The starting design was a three-helix minibinder of 63 residues, modelled against an antibiotic biosynthesis monooxygenase from Algimonas, or possibly one domain of it.

Target: MYCIVYRFTLSQPSADTSARFIKTWSGITDYLKRECGALGSRLHQDDAGVFFAYAQWPSLAVFEASAEHDPKLDFVEMRLDWADLCEPSEVIFAGELLADLAGG

Starting design: RRRRIRRAVRRLARLVKARIREEGLKSVTRAELVELIYEVAEENGEDDEEAILELIEIVLNPR

Predicted structure:
């Protein structure tokens, strides 16, 4: 299992843009699970208001293959909303899952 | 300079979304999407290649 942590910064931070970001992020995450083999993600926010997402994939290969698909229009529209809401995403770490004690 | 690029990307994203909605597009390949983004940029006077390429990456790369 391959895991990636992203850091996100909103272009114009506000309560409205935060709500729109969370909705857009959620739609994109759901699409990645349905269409690209993703295993899901968790969205976090720190004390400074910065967003972080912990994303899970079956493998690095599945993650890399996701960039090669022809996207459906609903995904394209969500990515266009994303481009308006969010600065370029930053990968702050990526690597293999060695142990998962959260599930039980 | 970075602020100018980001303003251009955000403006272009809104224009592309409006174009998709106006034309009632139902599907698009990766190549058609890239062509659409360049077409919208040209029609609206956006000639900053860095902004165009950034939007293309955002839309085509699920990262």
């Amino acid at each position: 299992m391959y895991c990636i942590v992203y850091r996100f910064t909103l272009s114009q931070p506000s309560a409205d843009t935060s709500a729109r970001f969370i909705k857009t992020w959620s739609g994109i995450t759901d699409y990645l699970k349905r269409e690209c083999g993703a295993l899901g993600s968790r969205l976090h926010q720190d004390d400074a208001g910065v967003f972080f997402a912990y994303a899970q994939w079956p493998s690095l290969a599945v993650f890399e293959a996701s960039a090669e698909h022809d996207p459906k229009l609903d995904f394209v529209e969500m990515r266009l909303d994303w481009a308006d809401l969010c600065e370029p995403s930053e990968v702050i770490f990526a690597g293999e899952l060695l142990a998962d004690l959260a599930g039980g | 300079r970075r602020r100018r690029i980001r303003r251009a990307v955000r403006r272009l994203a809104r224009l592309v979304k409006a174009r998709i909605r106006e034309e009632g597009l139902k599907s698009v390949t990766r190549a058609e999407l890239v062509e659409l983004i360049y077409e919208v940029a040209e029609e609206n006077g956006e000639d900053d290649e860095e902004a165009i390429l950034e939007l293309i990456e955002i839309v085509l790369n699920p990262r």

The binder's first helix lay along a target helix, with R6, R14, K17 and R21 forming salt bridges to target E87, D84, D81 and E77, respectively. Binder A13, V16, L55 and V59 gathered around target L80, while the binder's tail reached target F63. Structures and effects on binding were all computed, and none was measured in an experiment.

The first trial combined L25I and P62G. Binder L25 had grazed target L73, and P62 had rested against target L32, S66, A67 and F75. The pair probably improved binding, and became the working design. I25 still grazed target L73, while G62 left the proline's patch and only brushed target R79. A more flexible tail may have settled more easily, though neither edit was tested alone.

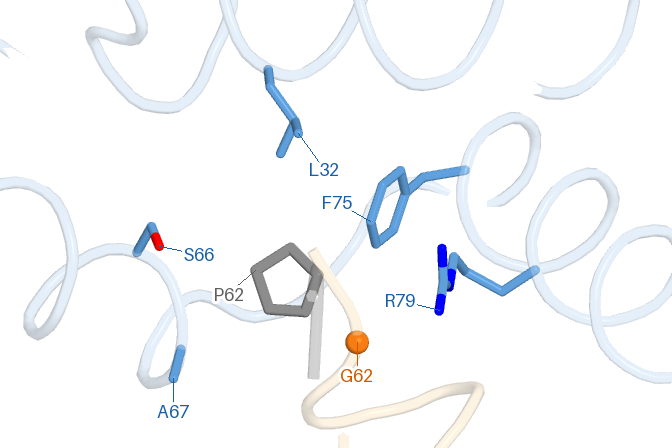
P62G near target L32, S66, A67, F75 and R79, with the old side chain gray, the new one orange and target residues blue. These views use one predicted model apiece and draw its polar contacts as dashes; the text follows the consensus of the predictions, so the two can differ.

Trial 2 made R14K and R63P. Binder R14 had packed and formed a salt bridge with target D84, and R63 had touched target F63 and hydrogen-bonded to target S66. This sequence was predicted to bind more loosely and was dropped. K14 kept the salt bridge, but P63 moved to target Y6, F8, W82 and S89. Losing the arginine's hold on target S66 may have outweighed the new packing.

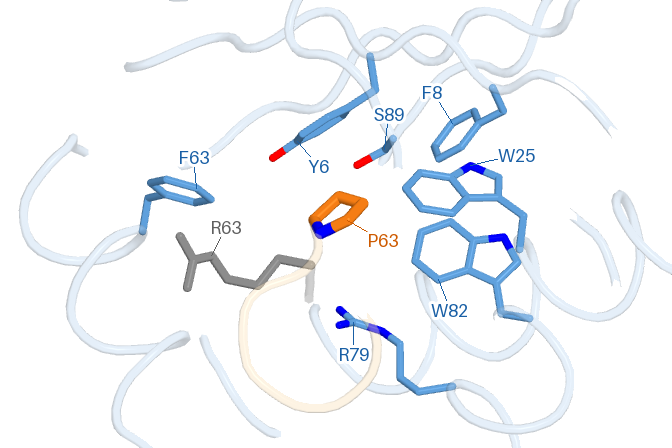
R63P with target Y6, F8, F63, R79, W82 and S89.

Trial 3 paired A13L with R30Y. Binder A13 had sat against target L80, while R30 had hydrogen-bonded to the backbone of target A67 and, through its own backbone, to target D70. With these edits, predicted affinity fell sharply. No reliable binding pose emerged, so contacts could not explain the result. Leucine may have crowded target L80, or tyrosine may have replaced arginine poorly.

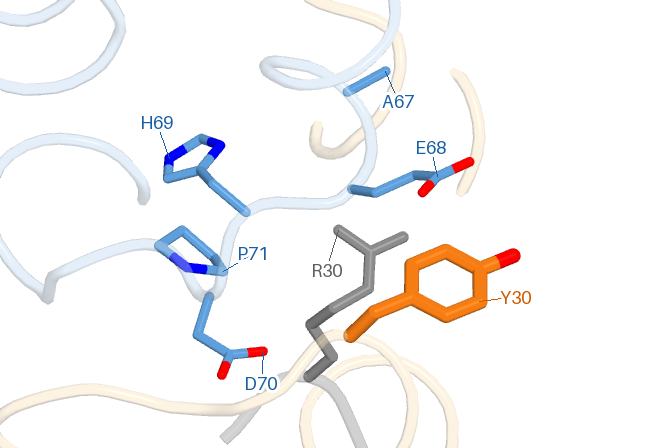
R30Y with target A67, E68, H69, D70 and P71.

Trial 4 reversed charges with R30E and E54K. Binder R30 had held target A67 and D70, whereas E54 had scarcely reached target P88. Following these edits, the modelled complex showed greatly impaired binding. K54 gained a salt bridge to target E87, but E30 merely touched target A67, and binder R6 lost hydrogen bonds to target S11, A83 and C86. Glutamate probably suited the acidic stretch around target E68 and D70 badly.

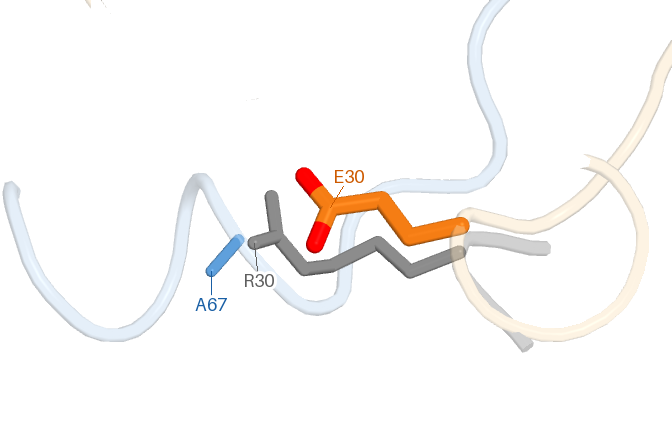
R30E beside target A67, with the old binder laid onto the new pose.

Trial 5 introduced I58R and N61D. Binder I58 had packed on target A83 and made a backbone hydrogen bond to target R79, while N61 had skimmed target A67. This variant was expected to bind much worse. R58 reached the backbone of target W82 and C86, and the backbone of D61 bonded to target R79. However, binder R6 again lost its hydrogen bonds, suggesting that the new arginine competed for the same site.

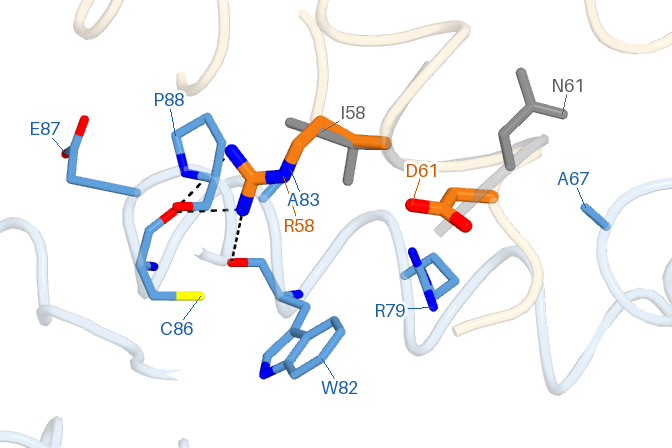
I58R and N61D with target A67, R79, W82, A83, C86 and P88.

Trial 6 made R10Q and I25V. Binder R10 had hydrogen-bonded to target Q12 and D84 and formed a salt bridge with the latter, while I25 had lightly touched target L73. The edits probably made little difference to binding and were not kept. Q10 preserved the hydrogen bonds, and V25 packed on target L73. The lost salt bridge seemed dispensable, perhaps because binder R14 also paired with target D84.

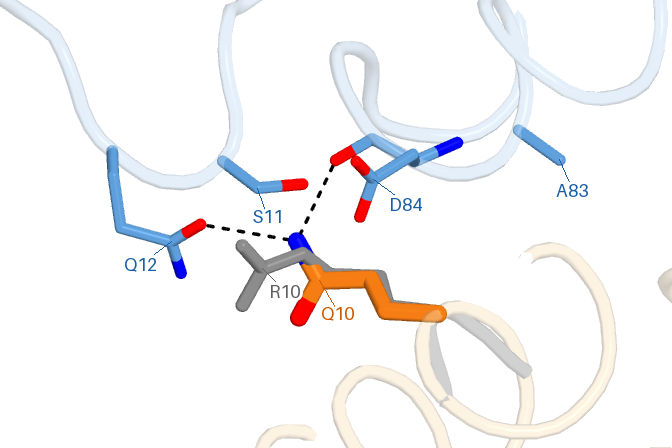
R10Q with target S11, Q12, A83 and D84.

Trial 7 combined V16F with R30Y. Binder V16 had lain against target L80, and R30 had engaged target A67 and D70. The resulting sequence bound far more loosely in the prediction. F16 still met target L80, but binder A13 no longer did, and Y30 kept only the backbone bond to target D70. Crowding by phenylalanine and loss of the arginine were both plausible causes.

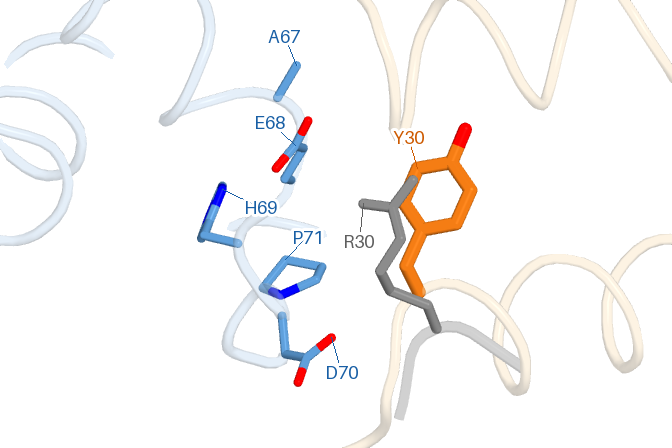
R30Y with target A67, E68, H69, D70 and P71.

Trial 8 made V16G and R63E. Binder V16 had covered part of target L80, and R63 had contacted target F63 and S66. With this pair, affinity was expected to decrease. G16 hardly reached target L80, while E63 shifted to target Y6 and S89 and formed a salt bridge with target R79. That bridge apparently did not repay the lost contacts, and glycine may also have destabilized the helix.

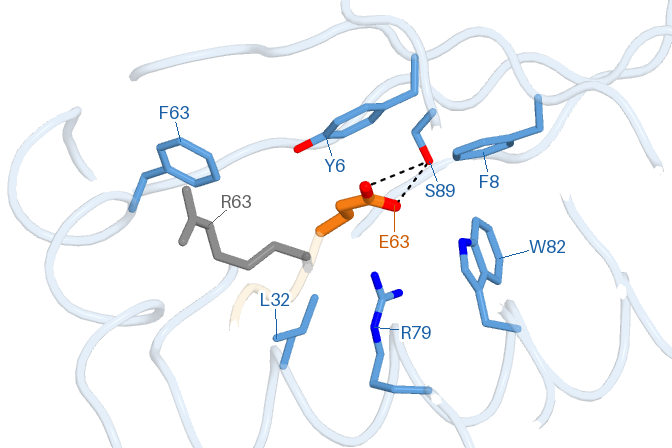
R63E with target Y6, F63, R79 and S89.

Trial 9 paired R30Q with E54Y. Binder R30 had bonded to target A67 and D70, and E54 had been at the edge of target P88. After the edits, the complex showed much weaker computed binding. Q30 kept those hydrogen bonds, and Y54 engaged target E87 and P88, but binder R6 lost its bonds to target A83 and C86. Position 30 may have needed positive charge as well as hydrogen bonding, or tyrosine may have displaced R6.

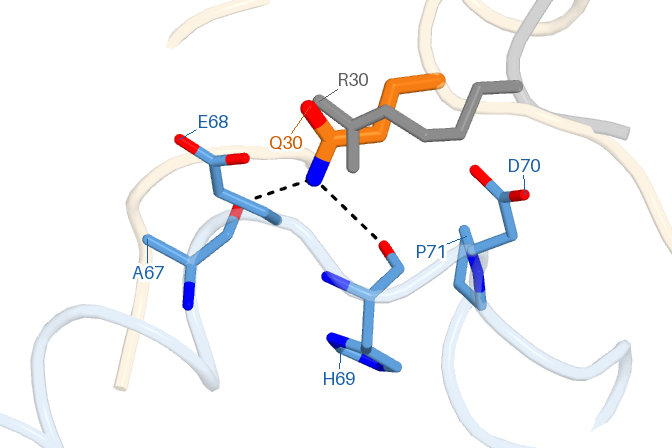
R30Q with target A67, E68, H69, D70 and P71.

Trial 10 combined K17E with the reversion I25L. Binder K17 had packed on target L80 and formed a salt bridge with target D81, while I25 had brushed target L73. This variant was predicted to bind worse. L25 made the same faint contact, but E17 put a negative charge beside target D81, and the bridge from binder R21 to target E77 disappeared. Repulsion was the likeliest cause.

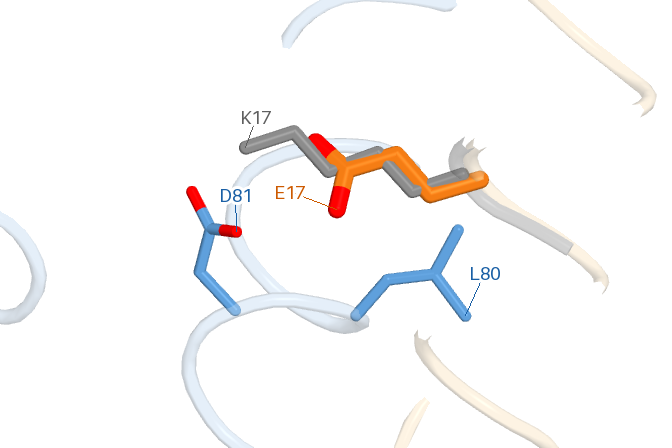
K17E with target L80 and D81.

Trial 11 introduced V59W and N61F. Binder V59 had nestled against target R79 and L80, and N61 had only just met target A67. These edits probably impaired binding severely. W59 left target L80 for the stretch from target W82 to P88, and F61 met target P71. The tryptophan seemed too large for the valine's place, forcing the end of the helix to rearrange.

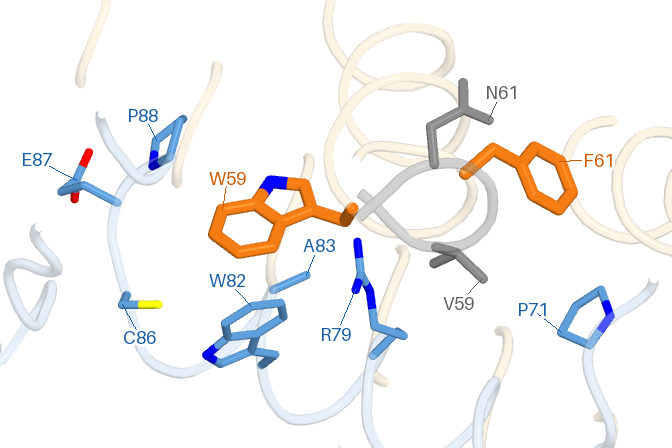
V59W and N61F with target P71, R79, W82, A83 and P88.

Trial 12 made R14N and V28I. Binder R14 had paired with target D84, and V28 had skirted target P71 and V76. The sequence was predicted to bind about as tightly as the working design, which stayed unchanged. N14 hydrogen-bonded to target D84, and I28 remained peripheral. As at position 10, a neutral polar residue seemed sufficient while the other arginine remained.

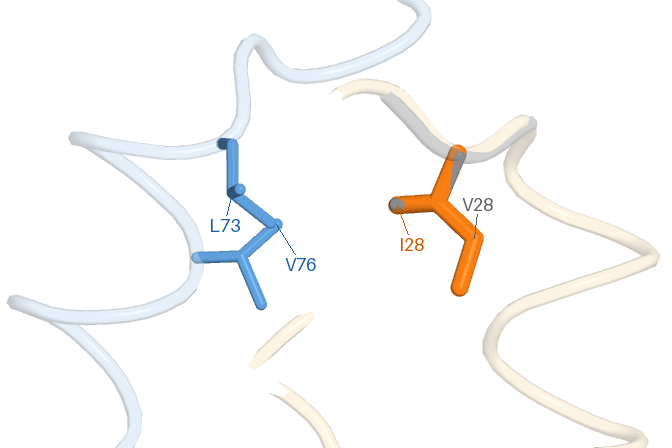
V28I with target L73 and V76.

Trial 13 paired K26E with R63D. Binder K26 had glanced off target L73, and R63 had held target F63 and S66. With these edits, computed affinity decreased. E26 stayed marginal, while D63 moved to target Y6, R79 and S89, as glutamate had. Each replacement for R63 had abandoned the site at target S66, which suggested that the arginine was valuable there.

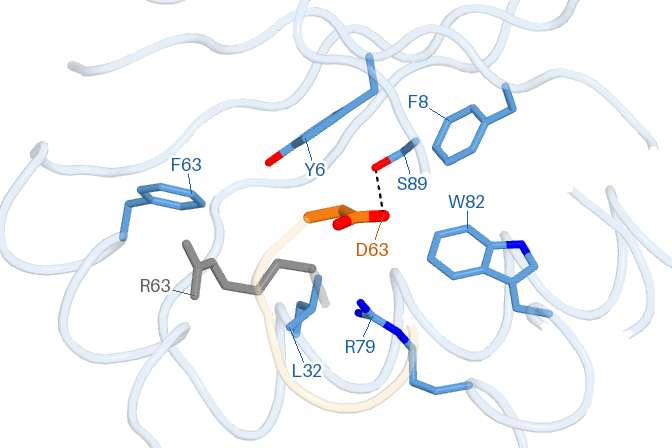
R63D with target Y6, F63, R79 and S89.

Trial 14 made R10Y and G62Y. Binder R10 had bonded to target Q12 and D84, and G62 had lain just within reach of target R79. Following the edits, modelled binding was greatly impaired. Y10 only packed on target D84, without the hydrogen bonds that glutamine had preserved. Y62 occupied much of the original proline's patch, at target S66, A67 and F75, where its bulk may also have hindered the tail.

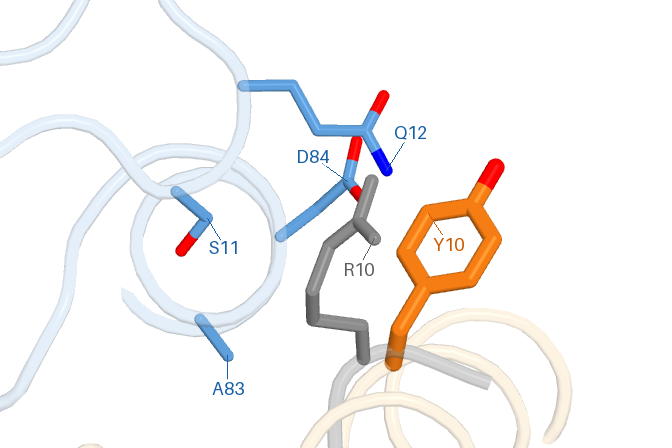
R10Y with target S11, Q12, A83 and D84.

Trial 15 combined I58T with G62D. Binder I58 had contacted target R79 and A83, while G62 had offered target R79 no side chain. This variant was predicted to bind better and became the working design. T58 kept the isoleucine's contacts. D62 formed a salt bridge with target R79 and a hydrogen bond with target S89, and binder R63 added a bond to the backbone of target S66. An acid at position 62 probably helped by reaching target R79 without sacrificing R63, though T58 may have contributed.

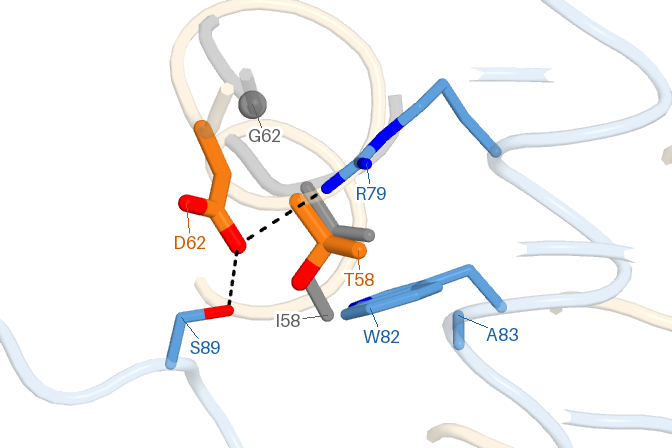
I58T and G62D with target R79, W82, A83 and S89.

Trial 16 introduced V9F and V59Y. Binder V9 had grazed target A83, and V59 had fitted against target R79 and L80. The pair probably weakened binding greatly. The model yielded no dependable pose from which to read contacts. As with tryptophan, an aromatic ring may have been too large at position 59, although F9 could also have been responsible.

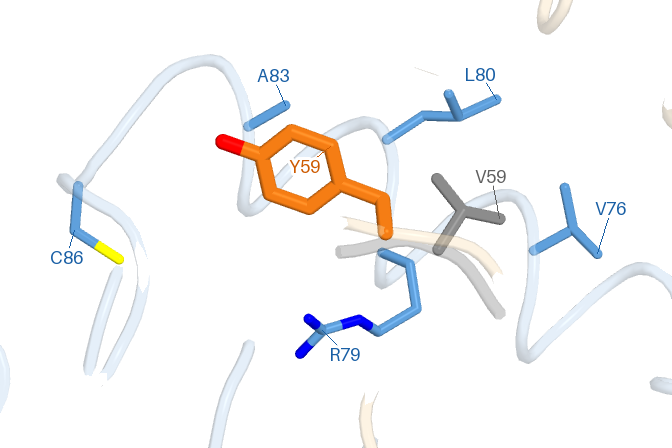
V59Y with target V76, R79, L80, A83 and C86.

Trial 17 made L60I and D62I. Binder L60 had packed on target P71, and D62 had bonded to target R79 and S89. This sequence was expected to bind more loosely. I60 only brushed target A67, while I62 moved onto target L32, S66 and F75, and binder R63 lost its hydrogen bonds to target S66. The isoleucine at 62 apparently both gave up the salt bridge and intruded on the arginine's site.

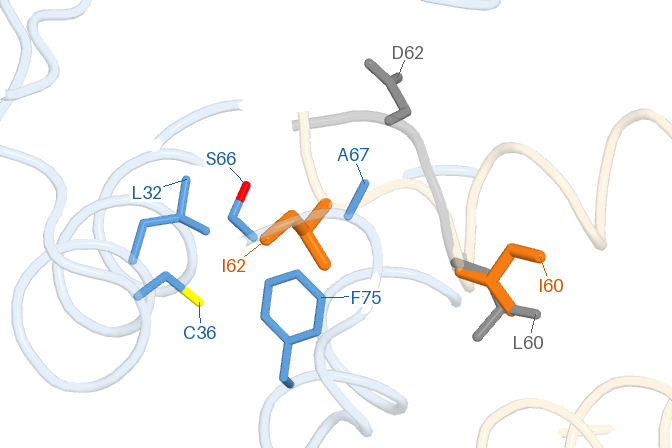
D62I and L60I with target L32, S66, A67 and F75, the old binder laid onto the new pose.

The best design overall came from trial 15. It carried L25I, I58T and P62D relative to the start, and was predicted to bind better, with a confidently modelled interface.

Final design: RRRRIRRAVRRLARLVKARIREEGIKSVTRAELVELIYEVAEENGEDDEEAILELIETVLNDR

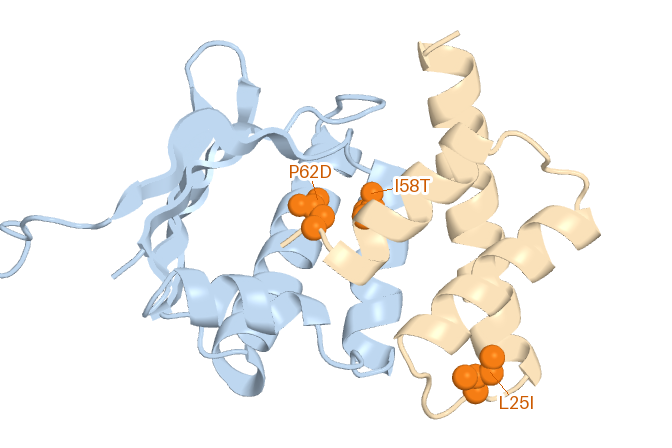
The final complex, with the target pale blue, the binder pale orange and side chains that differ from the start as orange spheres.

Because edits came in pairs, the preferences at single positions remained inferences. The predictions favored positive binder residues facing the target's acidic surface: R6 at target E87, K17 at target D81, R21 at target E77 and R30 beside target E68 and D70. Binder positions 10 and 14 each tolerated a neutral hydrogen-bonding side chain. Around target L80, the predictions favored compact nonpolar residues such as binder A13, V16 and V59. In the tail, they favored aspartate at 62 for target R79 and S89, with arginine at 63 for target F63, S66 and F75. They disfavored added bulk or glycine near target L80, acids at binder positions 17, 30 and 63, hydrophobic residues at 62, and long side chains at 54 or 58 that could disturb binder R6.